Designing a minibinder against a bacterial endonuclease domain

The target is a bacterial endonuclease domain-containing protein, and the sequence used here may be just one domain of it. Its binding site runs across strands and neighboring loops, with a positively charged patch of arginines and lysine beside a more nonpolar patch of prolines and isoleucine.

Target sequence: MRCDATDAERKLWTLLRARRFEGHKFRRQVPLGPYILDFYCHAARLAVELDGGQHLDAYTAVRDEGRTQALARSGIRVIRFADDLVLRKPNLVLEEIYRALTGET

The starting binder has 70 residues and meets the site with two helices: SERLQRLYQRYERQKDRYVNRYRALLREFRRLRRSGASEAAIDAIERRIDANRGIIQFYDDLIDEVEAAQ

The two are predicted to dock like this:
């Protein structure tokens, strides 16, 4: 299996890289303990993660919540988006990222 | 420039190789923990994970330099 980005990961990275989004510094594929974060802004302690499917069964939801709680214990907030949303409605994704970066809820 | 873009792409490919290794190391770490492996085996895999993270950071720093030069 290649460690290449999905189409959604590639699309969002094009929008975030090189401080393109409001000057915020994001990195991608960031190792942190037992996790690799899809996108991470250190200044905001914000991780942005993409869910590769529409399969949001109960087992997946519990595992995602555990990861979220573990990262929160390290002071890192996690927001998640389905790949499909990134591909079809990227502006909604960016609006949510903007709110998270600026402290607005 | 075309030269800086080629460097960027080369560094991104190298980073992806080591991210792939990092994922493999995490899978092995979880397998060892589930199997009740010795503390020595856990410590060894953790050292490999730490070293790999350093290599990923090295390439991230190079990517930053290329982006700053553009």
């Amino acid at each position: 299996m290649r460690c290449d980005a999905t189409d959604a990961e590639r699309k969002l990275w094009t929008l975030l890289r090189a401080r393109r989004f409001e000057g915020h510094k994001f990195r991608r594929q960031v190792p942190l303990g037992p996790y690799i974060l899809d996108f991470y802004c250190h200044a905001a302690r914000l991780a942005v993660e993409l869910d590769g499917g529409q399969h949001l069964d109960a087992y997946t939801a519990v595992r995602d919540e555990g990861r979220t709680q573990a990262l929160a214990r390290s002071g890192i907030r996690v927001i998640r988006f389905a790949d499909d949303l990134v591909l079809r409605k990227p502006n909604l994704v960016l609006e949510e990222i903007y709110r998270a970066l600026t402290g607005e809820t | 420039s075309e030269r800086l873009q080629r460097l960027y792409q080369r560094y991104e490919r190298q980073k992806d190789r080591y991210v792939n290794r990092y994922r493999a190391l995490l899978r092995e770490f979880r397998r060892l923990r589930r199997s009740g492996a010795s503390e020595a085996a856990i410590d060894a895999i953790e050292r490999r994970i730490d070293a790999n993270r350093g290599i990923i950071q090295f390439y991230d720093d190079l990517i930053d330099e290329v982006e700053a030069a553009q």

All structures and binding outcomes here are computed predictions, and none comes from an experiment. Each variant changes the binder and is compared with the parent sequence, meaning the best design so far.

Does the variant with aspartate 64 to glutamate and glutamate 67 to aspartate bind the target less well than the parent sequence? Yes, it is predicted to bind less well. Both second-helix positions keep their salt bridges, 64 with target Lys25 and Arg27, and 67 with target Arg17. Since the charges are unchanged, side-chain length probably matters at one position or both.

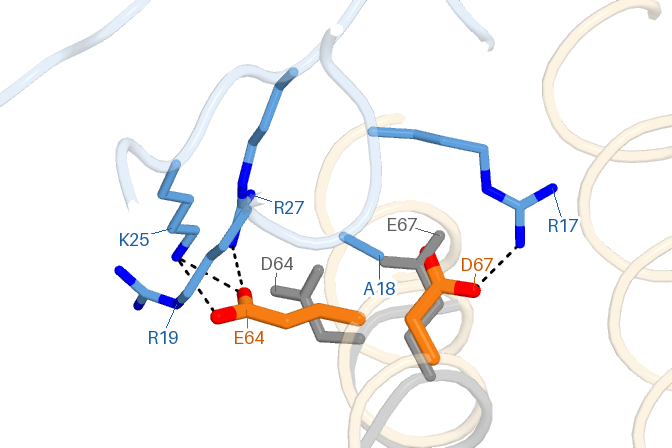
Aspartate 64 to glutamate and glutamate 67 to aspartate, with old side chains in gray, new ones in orange, and target Arg17, Ala18, Arg19, Lys25 and Arg27 in blue. Only one of the repeated predictions is pictured each time, with dashes for its possible hydrogen bonds; the text goes by what most predictions agree on, which may be fewer bonds.

Does changing arginine 23 to serine weaken the interaction between the binder and the target? Yes, it greatly weakens the predicted interaction. From the first helix, Arg23 hydrogen-bonds to target Gln29 and lies against target Ile36. Serine is probably too short to do either job, and the variant cannot be placed reliably on the target.

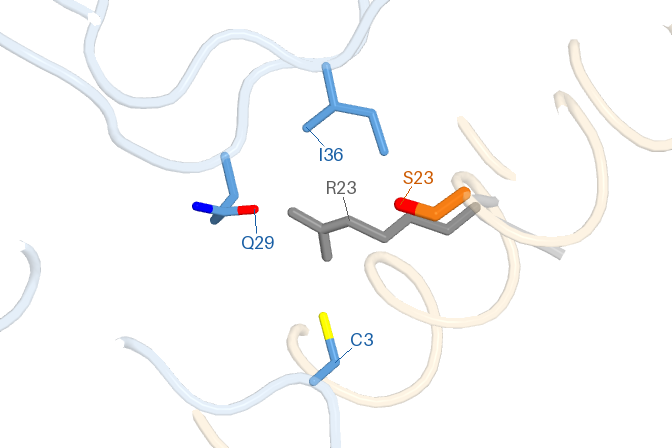
Arginine 23 to serine, overlaid on the parent's pose, near target Cys3, Gln29 and Ile36.

Suppose tyrosine 22 to glutamine and arginine 23 to tyrosine were present. Would this become a poorer binder? Yes, a far poorer one in the prediction, with no dependable binding position. The parent's Tyr22 rests against target Pro31 and Ile36 and hydrogen-bonds to the backbone of target Gly33. Glutamine lacks that broad ring, while a tyrosine at 23 lacks arginine's flexible reach, so either change could be responsible.

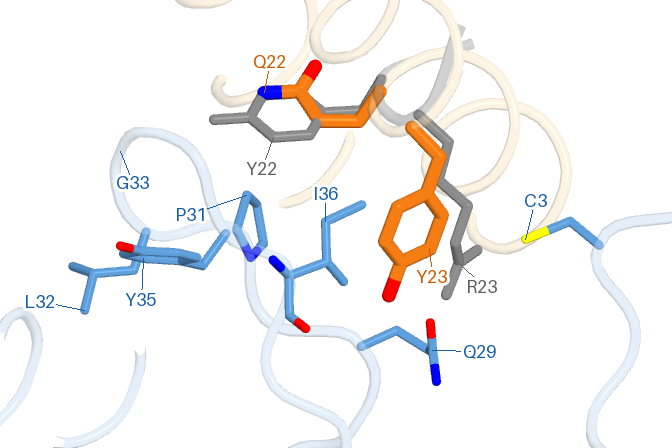
Tyrosine 22 to glutamine and arginine 23 to tyrosine, overlaid on the parent's pose, near target Gln29, Pro31, Gly33 and Ile36.

Does the leucine 26 to isoleucine variant bind less well than the parent sequence? No, it is predicted to bind better, and the change is carried forward. Leucine at this first-helix position touches target Pro34 and Ile36, whereas isoleucine keeps only the proline contact. Binder Asp60 also loses its salt bridge with target Arg27. These contacts do not explain the improvement.

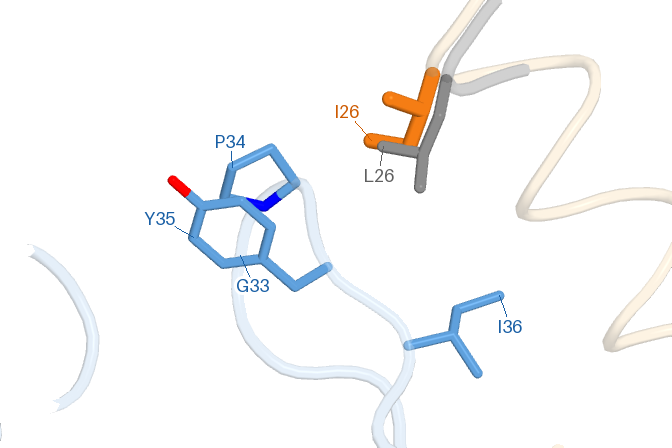
Leucine 26 to isoleucine beside target Gly33, Pro34, Tyr35 and Ile36.

Does changing arginine 30 to lysine and glutamate 67 to aspartate weaken the interaction? Yes, the modelled interaction weakens. Binder Arg30 only grazes target Pro34 and Tyr35, and lysine grazes just the proline. Asp67 keeps the salt bridge to target Arg17 and the contact with target Ala18. Both variants carrying Asp67 fare worse, hinting that the longer acid fits better, but neither tests it alone.

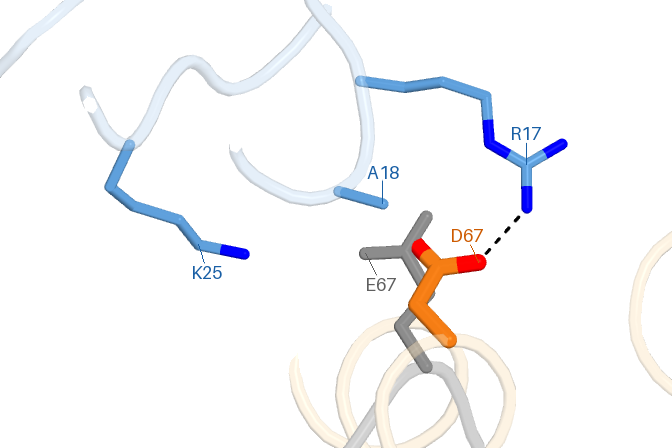
Glutamate 67 to aspartate beside target Arg17, Ala18 and Lys25.

Suppose tyrosine 8 to asparagine and valine 19 to threonine were present. Would the binder be poorer? Yes, it is predicted to be much poorer, and its placement becomes uncertain. In the parent's first helix, Tyr8 hydrogen-bonds to target Trp13 and Arg17 and leans on that arginine, while Val19 sits against target Gln29 and Ile36. Asparagine gives up reach and ring surface, and threonine brings a hydroxyl into a packing position. Either could be costly.

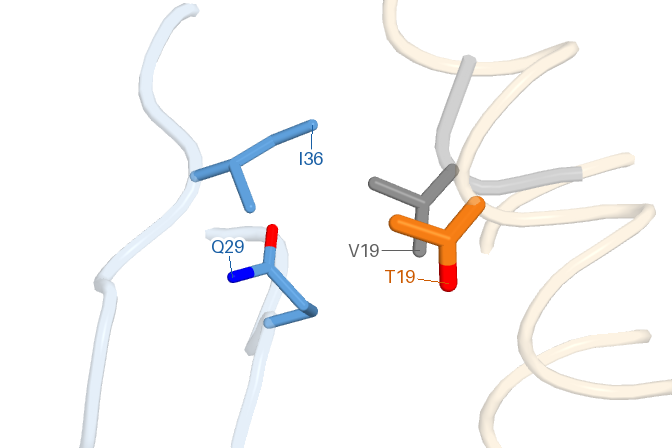
Valine 19 to threonine beside target Gln29 and Ile36.

Does the variant with tyrosine 22 to serine and arginine 53 to tyrosine bind less well than the parent sequence? Yes, its computed binding is far weaker. Ser22 merely brushes target Ile36, losing the tyrosine's packing and hydrogen bond. On the second helix, Tyr53 touches target Pro31 as the arginine does and takes over the bond to the backbone of target Gly33. Binder Ile26 gains contact with target Ile36, while binder Tyr8 loses its bond to target Trp13. A tyrosine at 53 apparently cannot stand in for one at 22.

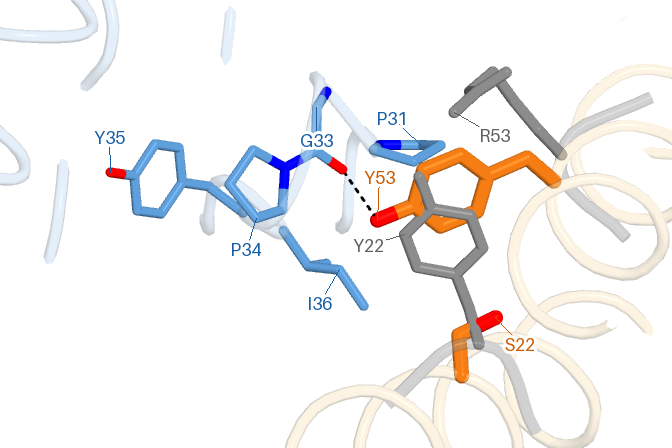
Tyrosine 22 to serine and arginine 53 to tyrosine beside target Pro31, Gly33, Pro34 and Ile36.

Does changing glutamate 12 to lysine weaken the interaction? Yes, the predicted interaction weakens sharply, and no reliable binding arrangement emerges. Glu12, on the first helix, forms a salt bridge with target Arg28. Reversing its charge probably turns attraction into repulsion on an already positive surface.

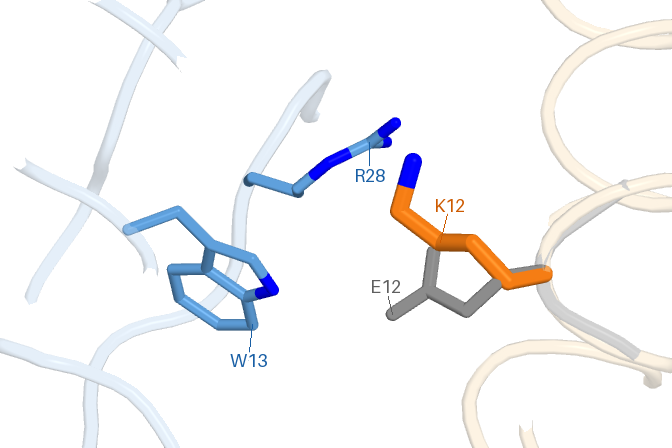
Glutamate 12 to lysine, overlaid on the parent's pose, near target Trp13 and Arg28.

Suppose valine 19 to serine and tyrosine 22 to leucine were present. Would this become a poorer binder? Yes, a far poorer one is predicted, with no clear position on the target. Both original residues help cover target Ile36. Serine offers less nonpolar surface than valine, and leucine has neither a flat ring to lay against target Pro31 nor a hydroxyl for target Gly33. The two effects cannot be separated here.

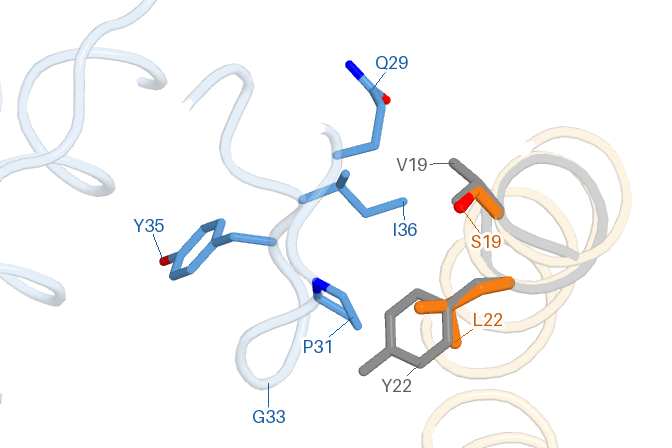
Valine 19 to serine and tyrosine 22 to leucine, overlaid on the parent's pose, near target Gln29, Pro31, Gly33 and Ile36.

Does the lysine 15 to arginine variant bind less well than the parent sequence? Yes, much less well in the prediction. Lys15, on the first helix, hydrogen-bonds to the backbone of target Arg28, and arginine also reaches that of target Gln29. Binder Arg30 gains a bond to the backbone of target Pro34, and binder Asp60 regains its bridge to target Arg27, although binder Arg53 stops packing against target Pro31. The contacts do not account for so large a loss, and added hydrogen bonds are no guarantee of improvement.

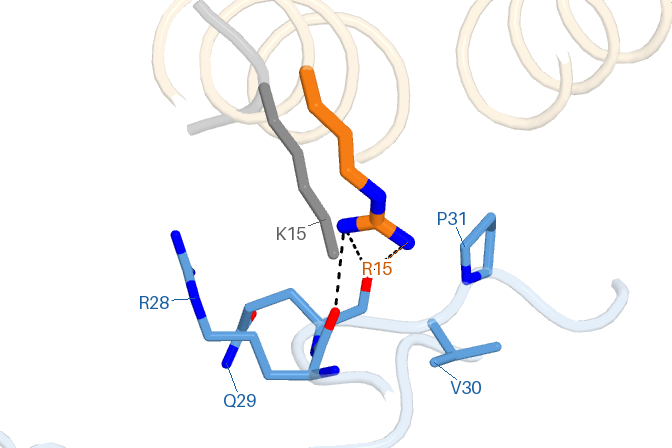
Lysine 15 to arginine beside target Arg28, Gln29, Val30 and Pro31.

Does changing tyrosine 8 to alanine weaken the interaction? Yes, it weakens the modelled interaction greatly. Alanine makes no lasting contact, so the hydrogen bonds to target Trp13 and Arg17 disappear along with the ring's packing. Binder Lys15 gains a contact with target Gln29, but this seems a poor substitute for the tyrosine.

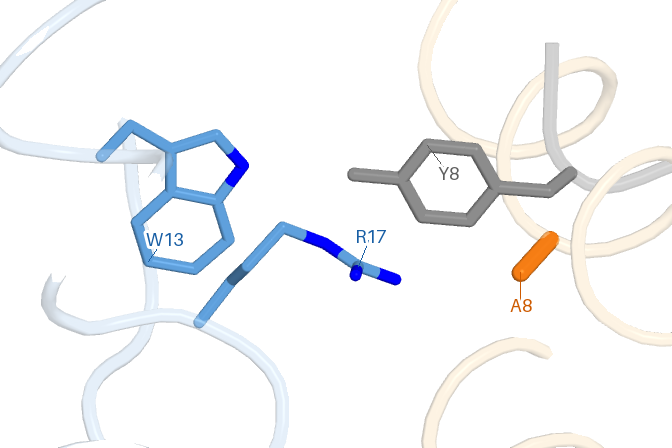
Tyrosine 8 to alanine beside target Trp13 and Arg17.

Suppose isoleucine 56 to valine and aspartate 60 to serine were present. Would the binder be poorer? Yes, far poorer by prediction, and its position is left in doubt. In the parent's second helix, Ile56 meets target Pro31 and Asp60 lies against target Arg27. Both side chains shrink and one loses its negative charge, so looser packing, weaker attraction or both may be the cause.

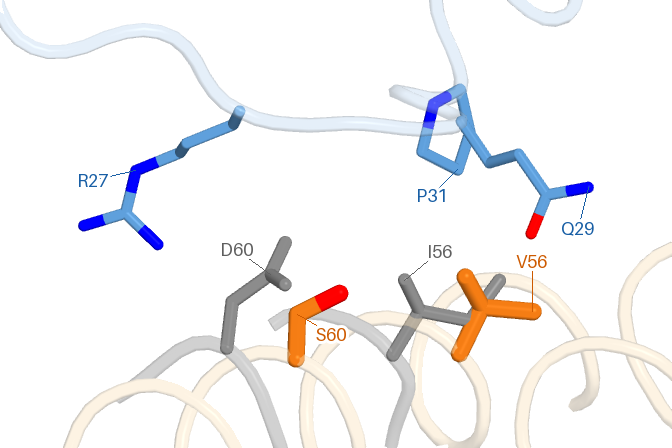
Isoleucine 56 to valine and aspartate 60 to serine beside target Arg27, Gln29 and Pro31.

Does the variant with tyrosine 8 to phenylalanine and aspartate 61 to leucine bind less well than the parent sequence? Yes, it is expected to bind less well. Phe8 still rests on target Arg17 but has no hydroxyl for hydrogen bonding. Leu61 loses the salt bridge that the parent's Asp61 makes with target Arg27, and binder Glu67 loses contact with target Ala18. The setback is smaller than with alanine at 8, suggesting that the ring itself is useful.

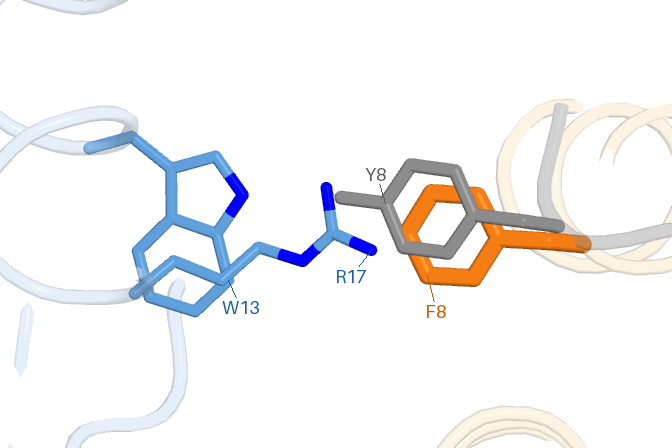
Tyrosine 8 to phenylalanine beside target Trp13 and Arg17.

Does changing arginine 23 to glycine and glutamate 67 to valine weaken the interaction? Yes, the computed interaction is far weaker, with no trustworthy placement. Glycine has no side chain to reach target Gln29 or Ile36 and can destabilize a helix, while valine cannot form a salt bridge with target Arg17. The serine result suggests that losing Arg23 could be enough, though both changes may contribute.

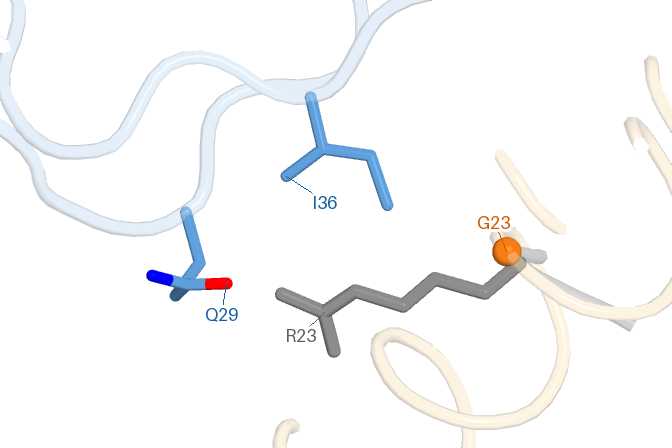
Arginine 23 to glycine, overlaid on the parent's pose, near target Gln29 and Ile36.

Suppose aspartate 61 to asparagine were present. Would this become a poorer binder? No, it is predicted to be about as good as before, and the parent sequence stays as it is. The salt bridge from this second-helix position to target Arg27 fades to a glancing contact. It may be dispensable because binder Asp60 and Asp64 also face that arginine.

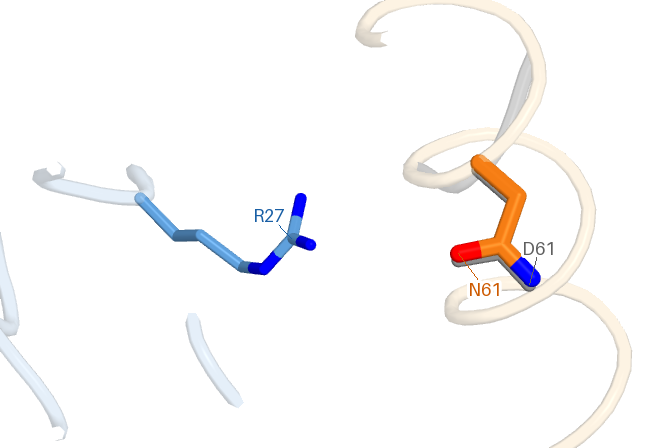
Aspartate 61 to asparagine beside target Arg27.

Does the aspartate 64 to glutamate variant bind less well than the parent sequence? Yes, it is predicted to bind far less well and cannot be positioned with confidence. Asp64 bridges target Lys25 and Arg27, and an extra methylene may make that geometry less favorable. Yet Glu64 keeps both bridges, at a smaller cost, when paired with Asp67 in the starting binder, so the penalty seems to depend on the surrounding sequence.

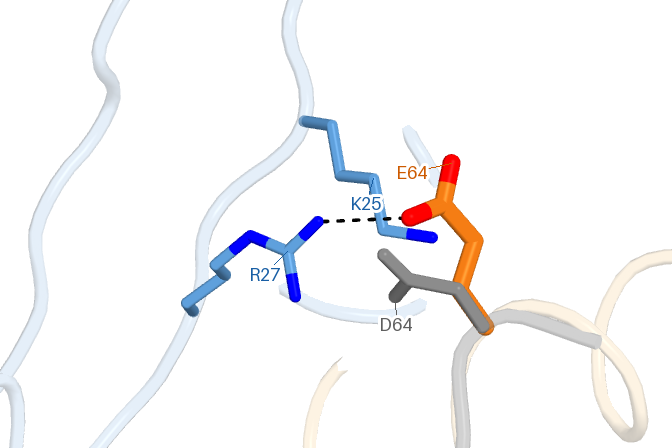
Aspartate 64 to glutamate beside target Lys25 and Arg27.

Does changing aspartate 60 to alanine weaken the interaction? Yes, the predicted interaction weakens severely, leaving the binding arrangement unclear. In the parent, Asp60 touches target Arg27 without a salt bridge. Charges attract even without close pairing, so removing this acid may cost both attraction and contact. That reading also fits the variant containing Ser60.

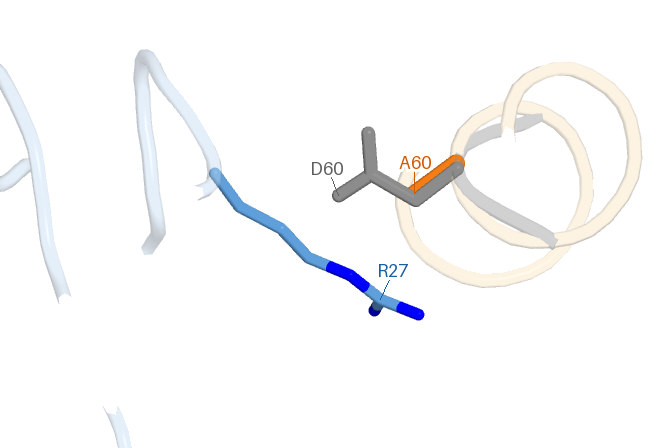
Aspartate 60 to alanine, overlaid on the parent's pose, near target Arg27.

Suppose asparagine 20 to proline and arginine 30 to histidine were present. Would the binder be poorer? Yes, it is modelled as much poorer. Only faint contacts are lost, from position 20 to target Arg2 and from position 30 to target Tyr35, and these explain little. Proline lacks the backbone hydrogen that a helix uses for bonding, so it may distort the middle of the first helix, although a cost from histidine cannot be excluded.

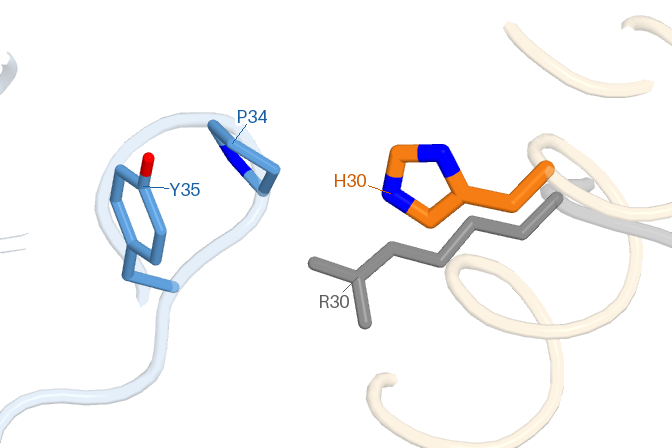
Arginine 30 to histidine beside target Pro34 and Tyr35.

Does the variant with isoleucine 49 to leucine and glutamine 57 to asparagine bind less well than the parent sequence? No, it is predicted to bind better, and both second-helix changes are kept. Before and after, position 49 has no persistent target contact and position 57 only skims target Arg27. The differences appear on the first helix, where Ile26 gains contact with target Tyr35 and Ile36, Phe29 meets target Pro34, and Val19 loses target Ile36. One or both changes may act indirectly by adjusting how the helices sit together.

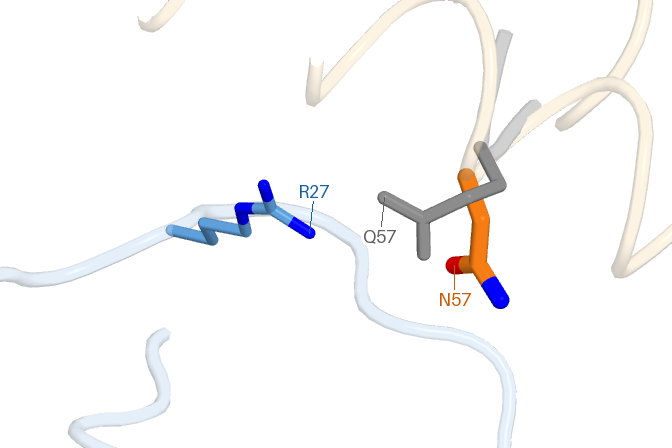
Glutamine 57 to asparagine beside target Arg27.

The best design overall combines leucine 26 to isoleucine, isoleucine 49 to leucine and glutamine 57 to asparagine. It is predicted to bind far better than the starting binder, and its interface is modelled with confidence.

Final sequence: SERLQRLYQRYERQKDRYVNRYRALIREFRRLRRSGASEAAIDAIERRLDANRGIINFYDDLIDEVEAAQ

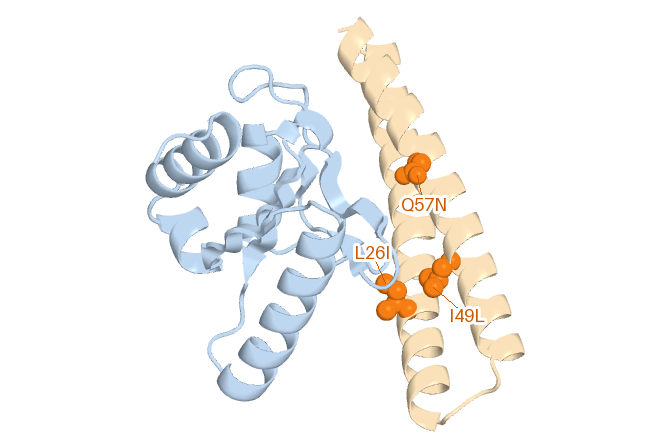
The whole final complex, with the target in pale blue, the binder in pale orange, and side chains that differ from the start as orange spheres.

Against the target's positive patch, the predictions favor acidic binder residues: Glu12 for target Arg28, Asp60 for target Arg27, Asp64 for target Lys25 and Arg27, and probably Glu67 for target Arg17. Binder Asp16 also pairs with target Arg28 but is untested, while position 61 tolerates neutral asparagine. At position 8, tyrosine is favored, offering target Arg17 both a ring and a hydroxyl.

Along the target stretch from Arg28 to Ile36, the predictions favor a binder with lysine at 15 to bond to the backbone, a long arginine at 23 and isoleucine at 26. Tyrosine at 22 also appears central, with nonpolar support from Val19 and Ile56, though these three are only ever changed alongside another residue.

The changes to avoid are reversing the charge at 12, removing it at 60, cutting back the large side chains at 8, 22 or 23, and probably placing proline within a helix. Even swaps that preserve charge can be costly, as at 15 and 64. The predicted gains come from modest changes of shape at or beyond the edge of the interface that leave its main side chains in place.